Substitutions in a nanobody against a TfoX C-terminal domain

The surface that the starting nanobody covered was a mostly helical patch, where hydrophobic side chains lay beside lysine, arginine and glutamate. It belonged to a TfoX C-terminal domain-containing protein from an unclassified Bacteroidota organism. All structures and binding effects described here, however plausible, were computed rather than measured.

Target sequence: MGKLLHLPNIGQELEKKLLAAGIDSPERLREKGSRNAFVKIKTIDSSANFDMLLSLEGAVQGLLSDELEIQTTSELKEFMEIFNQ

Starting nanobody: QVQLVESGGGSVQAGGSLRLSCVASGDDFILLIVGWFRQAPGKEREGVAALLIETGTGYYADSVKGRFTVSLDNAKNTVYLQMNSLKPEDTALYYCAALVTSRSGSSRPGEPMYWGQGTQVTVSA

Computed backbone of the complex, before any changes:
């Protein structure tokens, strides 16, 4: 049952990465949050990027990634600087 | 809520070393990643180094690779930045930042990122 596919922004490729990172349901993704989920995916997929982080946050909030508040996207961009050092 | 306090800054001559500390305190938190940022006068803040707590993986800016090392002392809830072979270009205000999660699960999206007040590092030629 592909419950993750029911979330906004979550396609088959991102679902595969979430499953590989041990996040197998919408409930688990919301519990972990976008940043935690992103960090876990980053450890198994070095190509994980800002667009993916936005997709995950949108999925957590029940929003399309382009519907996120500007404050949210700004905070996530700053978080990404940890990895792009 | 979590507080981060940096220490260990100071003045040193080029080629010298300093060790910065970032102590995390608060209630009901688990550290996920701790990072170090720096900001020199007139420049944008930049990422320097980070430690992924679960795996021990370190991330480093190209300008500091091989010279800086990030580590954790779990017993003290303290993250260190060991800075060796310091250069005048490393002069900046250094901040620690952390991503945390709450055991209670009541955090808002985007709120778990915490910042310290900064500690000054000055490297003279």
């Amino acid at each position: 049952m592909g419950k993750l596919l029911h979330l906004p922004n979550i396609g088959q490729e991102l679902e595969k990465k979430l499953l590989a990172a041990g996040i197998d349901s919408p409930e688990r993704l919301r519990e972990k949050g976008s940043r935690n989920a992103f960090v876990k995916i980053k450890t198994i997929d070095s190509s994980a990027n800002f667009d993916m982080l936005l997709s995950l946050e949108g999925a957590v909030q029940g929003l399309l990634s382009d519907e996120l508040e500007i404050q949210t996207t700004s905070e996530l961009k700053e978080f990404m600087e940890i990895f792009n050092q | 809520q979590v507080q981060l306090v940096e220490s260990g800054g100071g003045s040193v001559q080029a080629g010298g070393s300093l060790r910065l500390s970032c102590v995390a305190s608060g209630d009901d938190f688990i550290l996920l990643i701790v990072g170090w940022f720096r900001q020199a006068p007139g420049k944008e803040r930049e990422g320097v180094a980070a430690l992924l707590i679960e795996t021990g993986t370190g991330y480093y800016a190209d300008s500091v690779k091989g010279r800086f090392t990030v580590s954790l002392d779990n017993a003290k809830n303290t993250v260190y930045l060991q800075m060796n072979s310091l250069k005048p270009e490393d002069t900046a205000l250094y901040y620690c930042a952390a991503l945390v999660t709450s055991r209670s699960g009541s955090s808002r999206p985007g709120e778990p990122m915490y910042w310290g007040q900064g500690t000054q590092v000055t490297v003279s030629a």

Residues are numbered sequentially along each chain, not by an antibody scheme. Each candidate carried substitutions in the binder and was compared with the parent sequence, meaning the best design up to that point.

1. S107->P + G110->V altered CDR3, where S107 had no steady target contact and G110 grazed the target's R35 and E75. With both in place, the binder was predicted to match the parent sequence, which was retained. P107 brushed the target's E31 and V110 found no lasting partner, suggesting that this stretch contributed little in the starting pose.

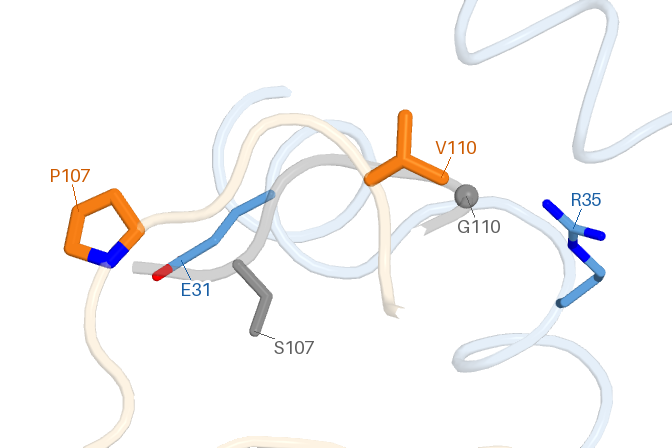
S107->P + G110->V near target E31 and R35, with old side chains gray, new ones orange and target residues blue. Dashes in these pictures mark polar contacts in a single prediction; the discussion ignores those that don't recur across predictions.

2. P109->N replaced a CDR3 proline in slight contact with the target's E57 and Q61. Where this substitution was made, predicted affinity was preserved, and the parent sequence stayed. N109 skimmed the target's R30, G33, E57 and V60, apparently trading one set of weak contacts for another.

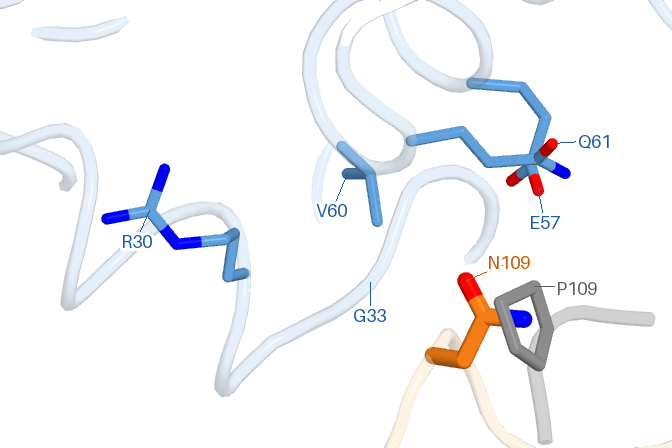
P109->N with target R30, G33, E57, V60 and Q61.

3. L52->W enlarged a CDR2 leucine that rested against the target's T43. The modelled hold on the target became far looser, and the candidate was dropped. No reliable pose emerged, so the cause was uncertain, but the indole ring may have been too bulky for the space leucine filled.

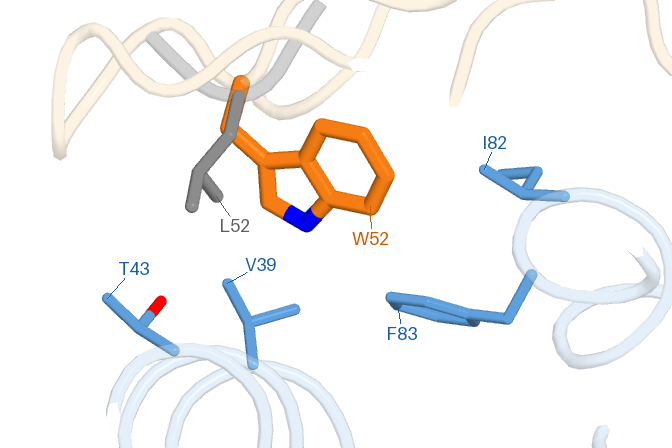
L52->W with target V39, T43, I82 and F83.

4. G110->V, this time alone, replaced the glycine lying loosely by the target's R35 and E75. It made for an essentially unchanged binder in the prediction and was not kept. Valine settled against the target's E57, a contact that seemed to bring no net benefit.

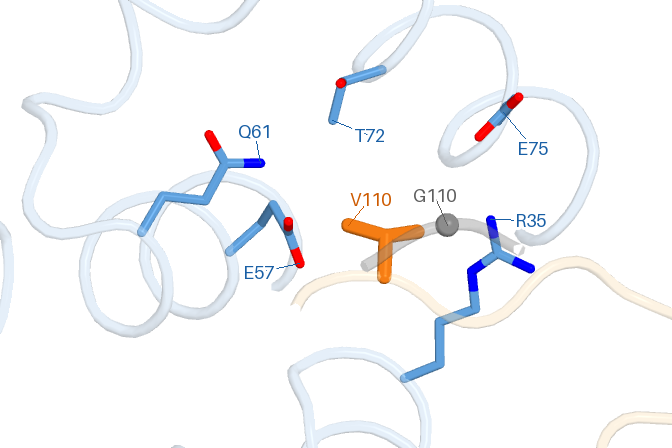
G110->V with target R35, E57, Q61, T72 and E75.

5. Y59->V removed a CDR2 aromatic ring that lay against the target's F83. Versus the parent sequence, the candidate was predicted to bind worse and was set aside. V59 had no steady contact, probably being too short to reach F83. A new salt bridge from binder R45 to target E81 and a backbone hydrogen bond from binder G47 to target N84 did not compensate.

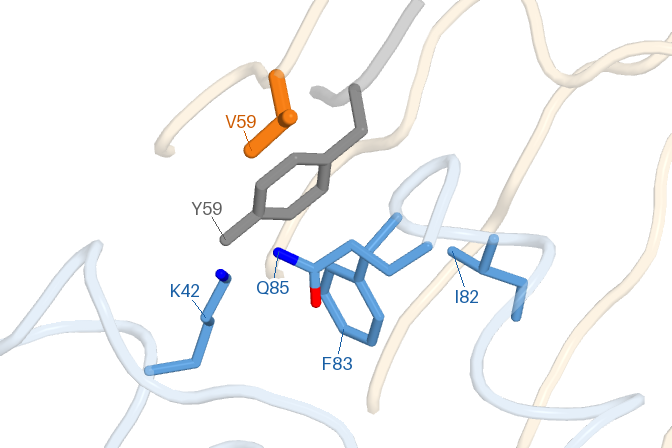
Y59->V with target K42, I82, F83 and Q85.

6. T55->V exchanged a hydroxyl for a methyl group in a CDR2 residue that leaned on the target's T43. The computed binding verdict was steady, leaving the parent sequence in place. The similarly shaped valine kept the contact, so the hydroxyl appeared dispensable.

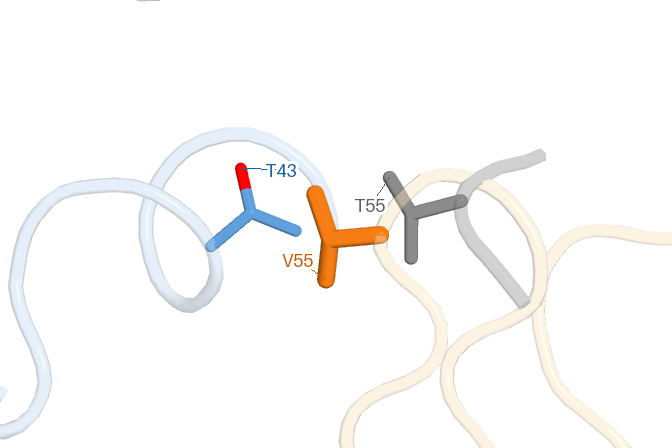
T55->V beside target T43.

7. G110->Y put a large ring where glycine had lightly touched the target's R35 and E75. With it in place, the binder appeared in the model to equal the parent sequence, which remained. Tyrosine only grazed the target's R35, E57 and E75, suggesting room for bulk in this pose but no snug pocket.

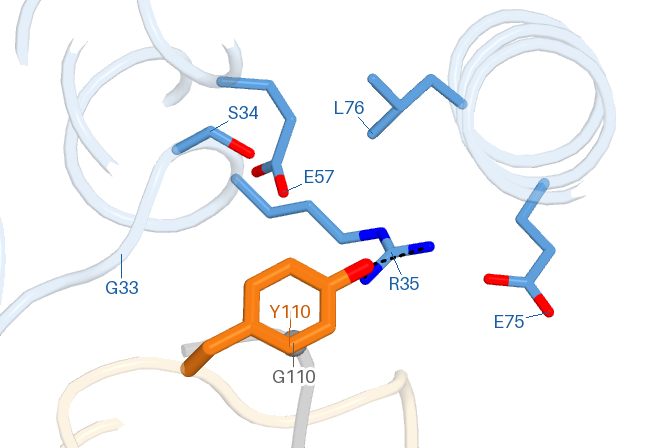
G110->Y with target R35, E57, E75 and their neighbors.

8. T55->A shortened the threonine resting on the target's T43. Predicted affinity held level, and the substitution was not adopted. Alanine scarcely reached T43, while binder L52 gained contact with target K42. Either that offset the loss or the T43 contact at position 55 had been worth little.

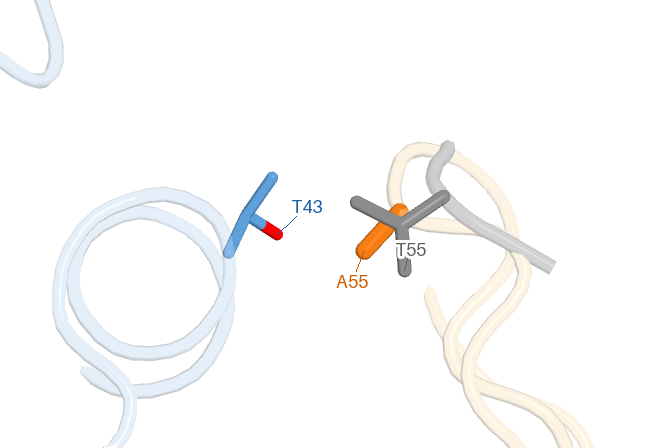
T55->A beside target T43.

9. I33->Q made polar a CDR1 residue nestled against the target's I82 and F83. The predicted effect was a much looser hold, and the candidate was discarded. It yielded no trustworthy pose. A likely explanation was that an amide fitted poorly against hydrophobic side chains offering it no hydrogen bonds.

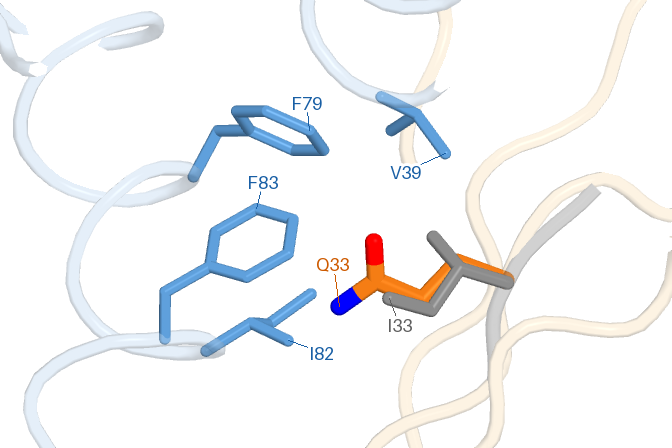
I33->Q with target V39, F79, I82 and F83.

10. L32->A + P109->G trimmed a CDR1 leucine that pressed on the target's N36 and removed the CDR3 proline near the target's E57 and Q61. The pair made for a better predicted binder and became the parent sequence. A32 only brushed N36, and G109 now skimmed the target's E31, K32, G33 and N36. Less bulk and a freer backbone may have let the loops settle, but neither substitution could be credited alone.

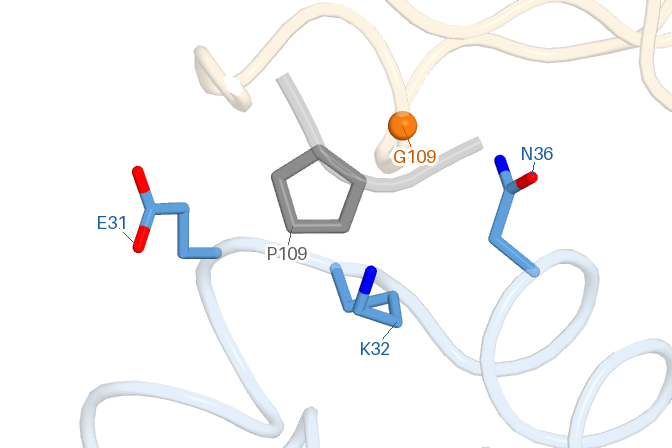
P109->G with target E31, K32 and N36.

11. G105->M added a long side chain to a CDR3 position that just touched the target's E31. The candidate was predicted to bind as well as the parent sequence and did not replace it. Methionine made the same faint contact, so it probably found nothing to bury itself against.

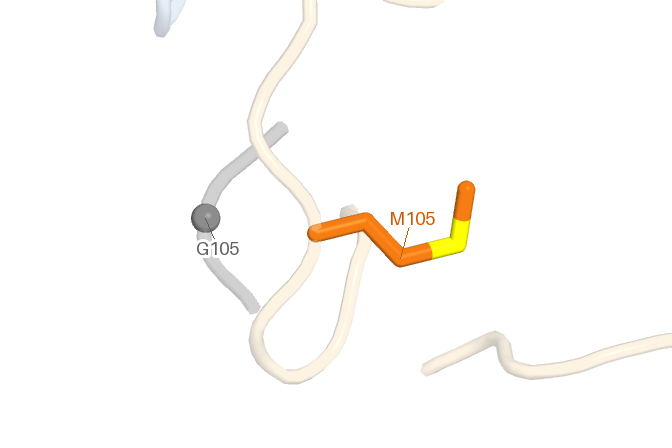
G105->M, with no target residue close enough to be drawn.

12. L99->D placed a negative charge in CDR3 where leucine had lain against the target's R35, N36 and F79. The computed verdict was improved binding, and this candidate became the parent sequence. D99 both contacted R35 and formed a salt bridge with it. The pose shifted, moving binder I33 from target I82 and F83 onto R35, N36 and F79. Charge pairing plausibly drove the gain, with I33 taking over the surface that leucine had left.

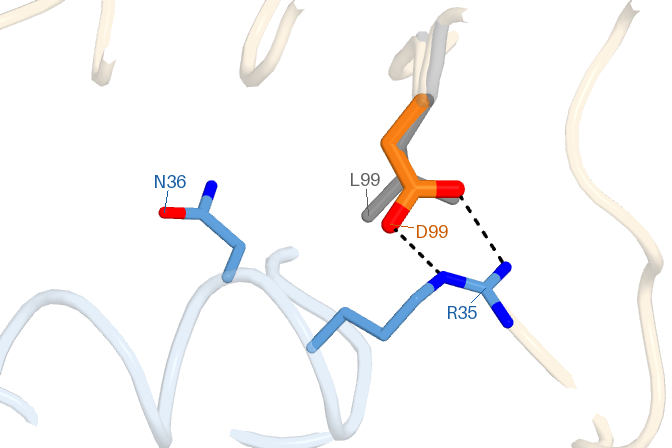
L99->D with target R35 and N36.

13. T55->D introduced an acid at a position that by now had no steady target contact. With it in place, the binder was predicted to underperform the parent sequence and was dropped. D55 formed a salt bridge with the target's K40, but the pose moved. Binder F37 and R45 gained contacts with target E81, while I33 lost target N36 and V39, and F37 lost target E78. The new charge pair seemed to cost more in packing than it returned.

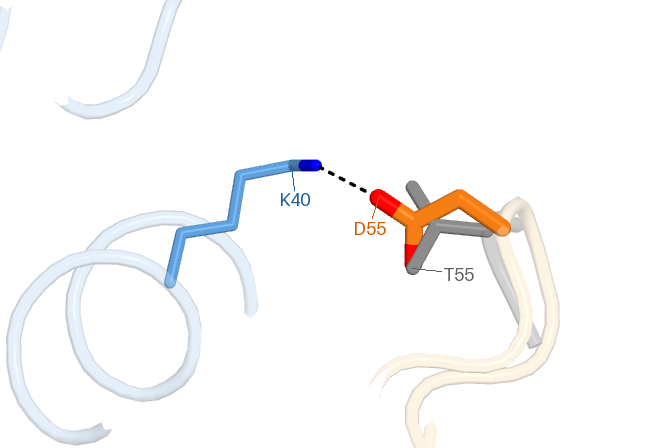
T55->D beside target K40.

14. Y59->L + M113->E changed two established contacts. Y59 had lain against the target's V39 and F83 and hydrogen-bonded to its T43, while M113 in CDR3 had rested on the target's R35. Predicted affinity fell steeply, and the pair was rejected. L59 kept only F83, and E113 hardly reached R35 despite their opposite charges. Binder F37 also lost target F79, and CDR3's backbone hydrogen bonds rearranged. Lost packing was the likely cause, though each substitution's share was unknown.

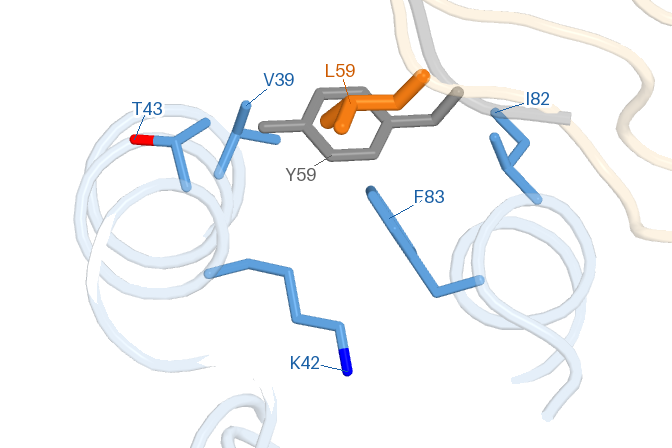
Y59->L with target V39, K42, T43, I82 and F83.

15. E111->Q neutralized a CDR3 residue whose backbone hydrogen-bonded to the target's R35. The modelled hold became tighter, and the substitution entered the parent sequence. The backbone bond persisted, binder L52 gained contact with target K40, and binder D99 lost its packing on R35 but kept the salt bridge. These contacts did not clearly explain the gain; reduced repulsion from target acids such as E57 and E75 was one possibility.

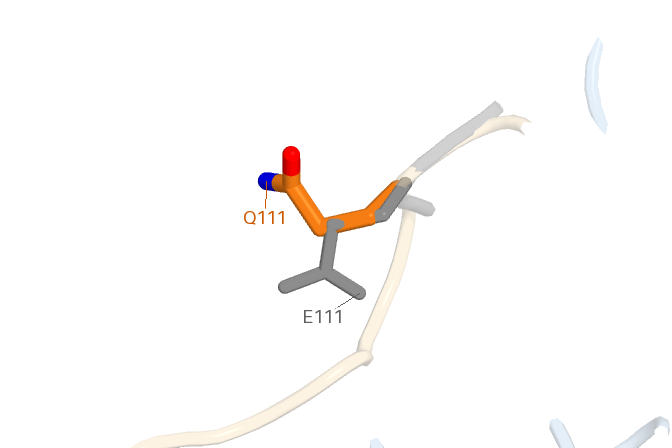
E111->Q, with no target residue close enough to be drawn.

16. G110->V was tried in the current parent sequence, where the glycine's backbone hydrogen-bonded to the target's E57. It made for a far worse predicted binder and was discarded. Valine lay against the target's E57, T72, E75 and L76, but the hydrogen bond disappeared and the pose shifted, pulling binder A32 and I33 off target N36. Valine and tyrosine had been tolerated while this loop sat loosely; once it was seated, there was apparently no room for valine.

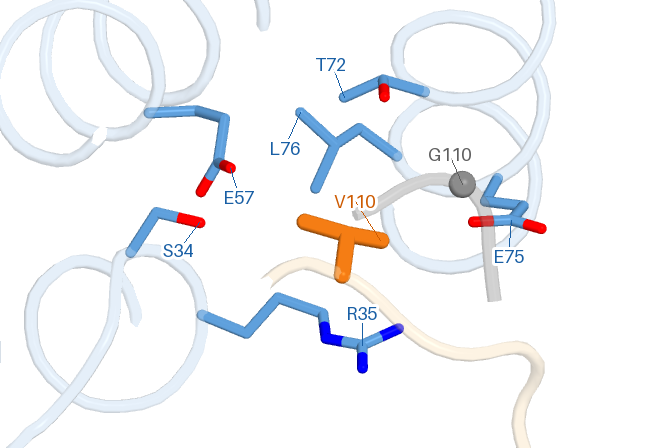
G110->V with target R35, E57, T72, E75 and their neighbors.

17. A32->M + R108->P altered CDR1 and CDR3. A32 had rested on the target's N36. R108 had shared a backbone hydrogen bond with the target's R30 and lain along its K32 and G33, though close to the like-charged R35. Versus the parent sequence, the pair was predicted to bind far worse and was not kept. M32 contacted target K32, P108 had no steady partner, and binder F37 lost target I82. Proline, rigid and lacking a backbone NH, may have unseated the loop.

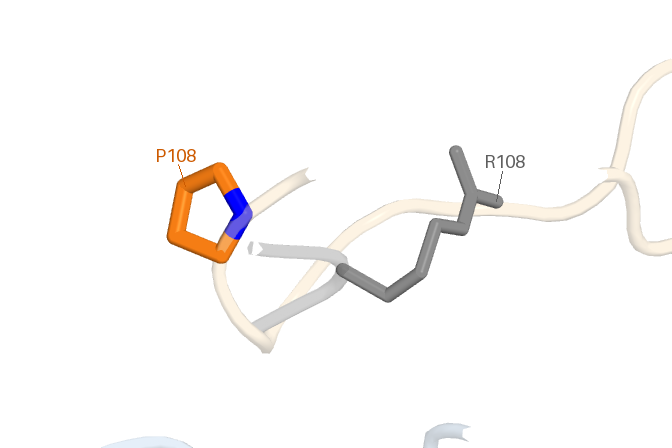
R108->P, with no target residue close enough to be drawn.

18. A32->M alone lengthened the alanine beside the target's N36. The computed verdict was worsened binding, so alanine stayed. Methionine reached both K32 and N36 on the target, but binder S102 lost its contacts with target E31, and binder A61 its backbone bond with target I82. Bulk here probably pried other contacts apart. The smaller loss suggested that R108->P had added damage in the previous candidate.

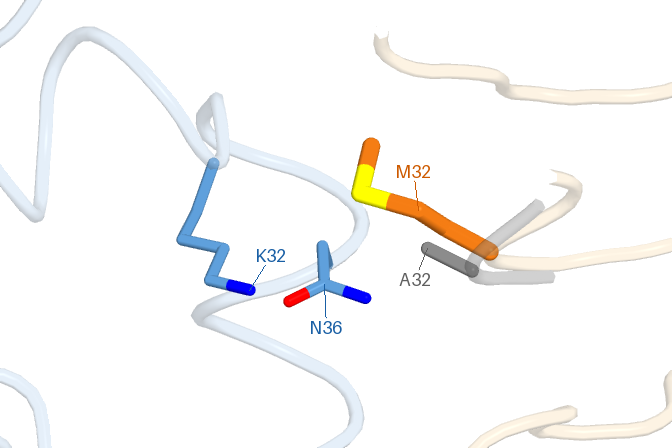
A32->M with target K32 and N36.

19. S104->F put an aromatic ring at a CDR3 position that grazed the target's E31. With it in place, the binder was predicted to fall short of the parent sequence and was dropped. F104 found no lasting contact. Binder S102 lost its backbone bond to E31, while A32 and L52 lost target N36 and K40, respectively. The ring seemed to disturb the loop without earning a contact of its own.

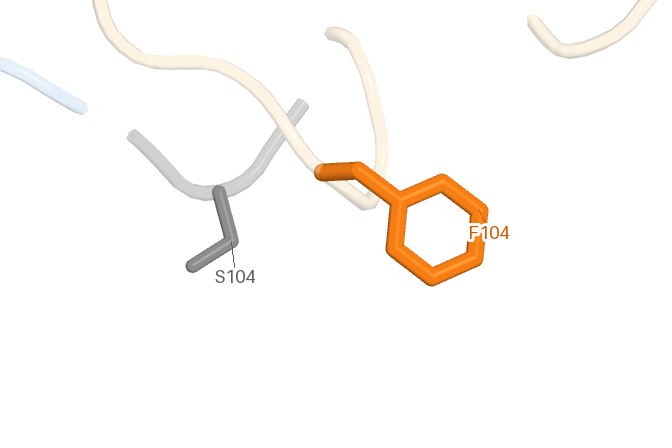
S104->F, with no target residue close enough to be drawn.

The best design was candidate 15, carrying L32->A + L99->D + P109->G + E111->Q. It was predicted to bind far better than the starting nanobody, with a confidently modelled interface.

Final nanobody: QVQLVESGGGSVQAGGSLRLSCVASGDDFILAIVGWFRQAPGKEREGVAALLIETGTGYYADSVKGRFTVSLDNAKNTVYLQMNSLKPEDTALYYCAADVTSRSGSSRGGQPMYWGQGTQVTVSA

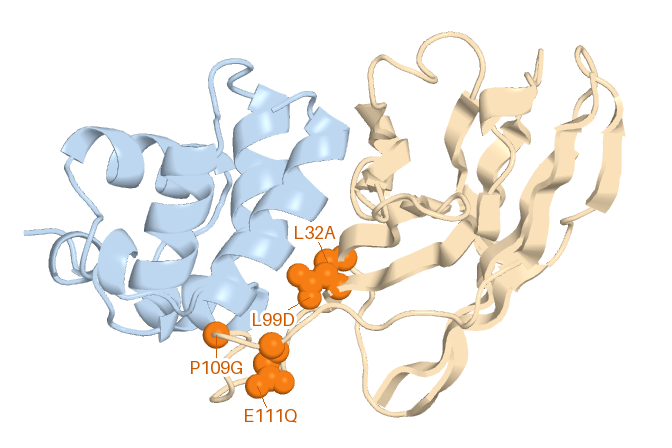
The final complex, with the target pale blue, the binder pale orange and side chains that differ from the start as orange spheres.

Overall, the predictions favored hydrophobic cover for the target's V39, F79, I82 and F83, supplied by binder I33, F37, A50, L52, Y59 and M113. Position 33 suited a nonpolar side chain, 52 a medium-sized one, and 59 a tyrosine that could both reach F83 and hydrogen-bond to target T43. Around this core, the model favored an acid at binder 99 facing target R35, and retained salt bridges from binder E54 to target K40 and from binder R45 to target E78.

The predictions also favored a small residue at binder 32, glycine at 109 (tested only together with A32) and 110, and neutral glutamine at 111. In that design, the CDR3 backbone hydrogen-bonded to the target's R30, E31, R35 and E57. They argued against a polar residue at 33, tryptophan at 52, shorter side chains at 59, aspartate at 55, added bulk at 32, 104 or the seated 110, and probably proline at 108. A new contact was not worth having when it displaced the packing and backbone bonds already in place.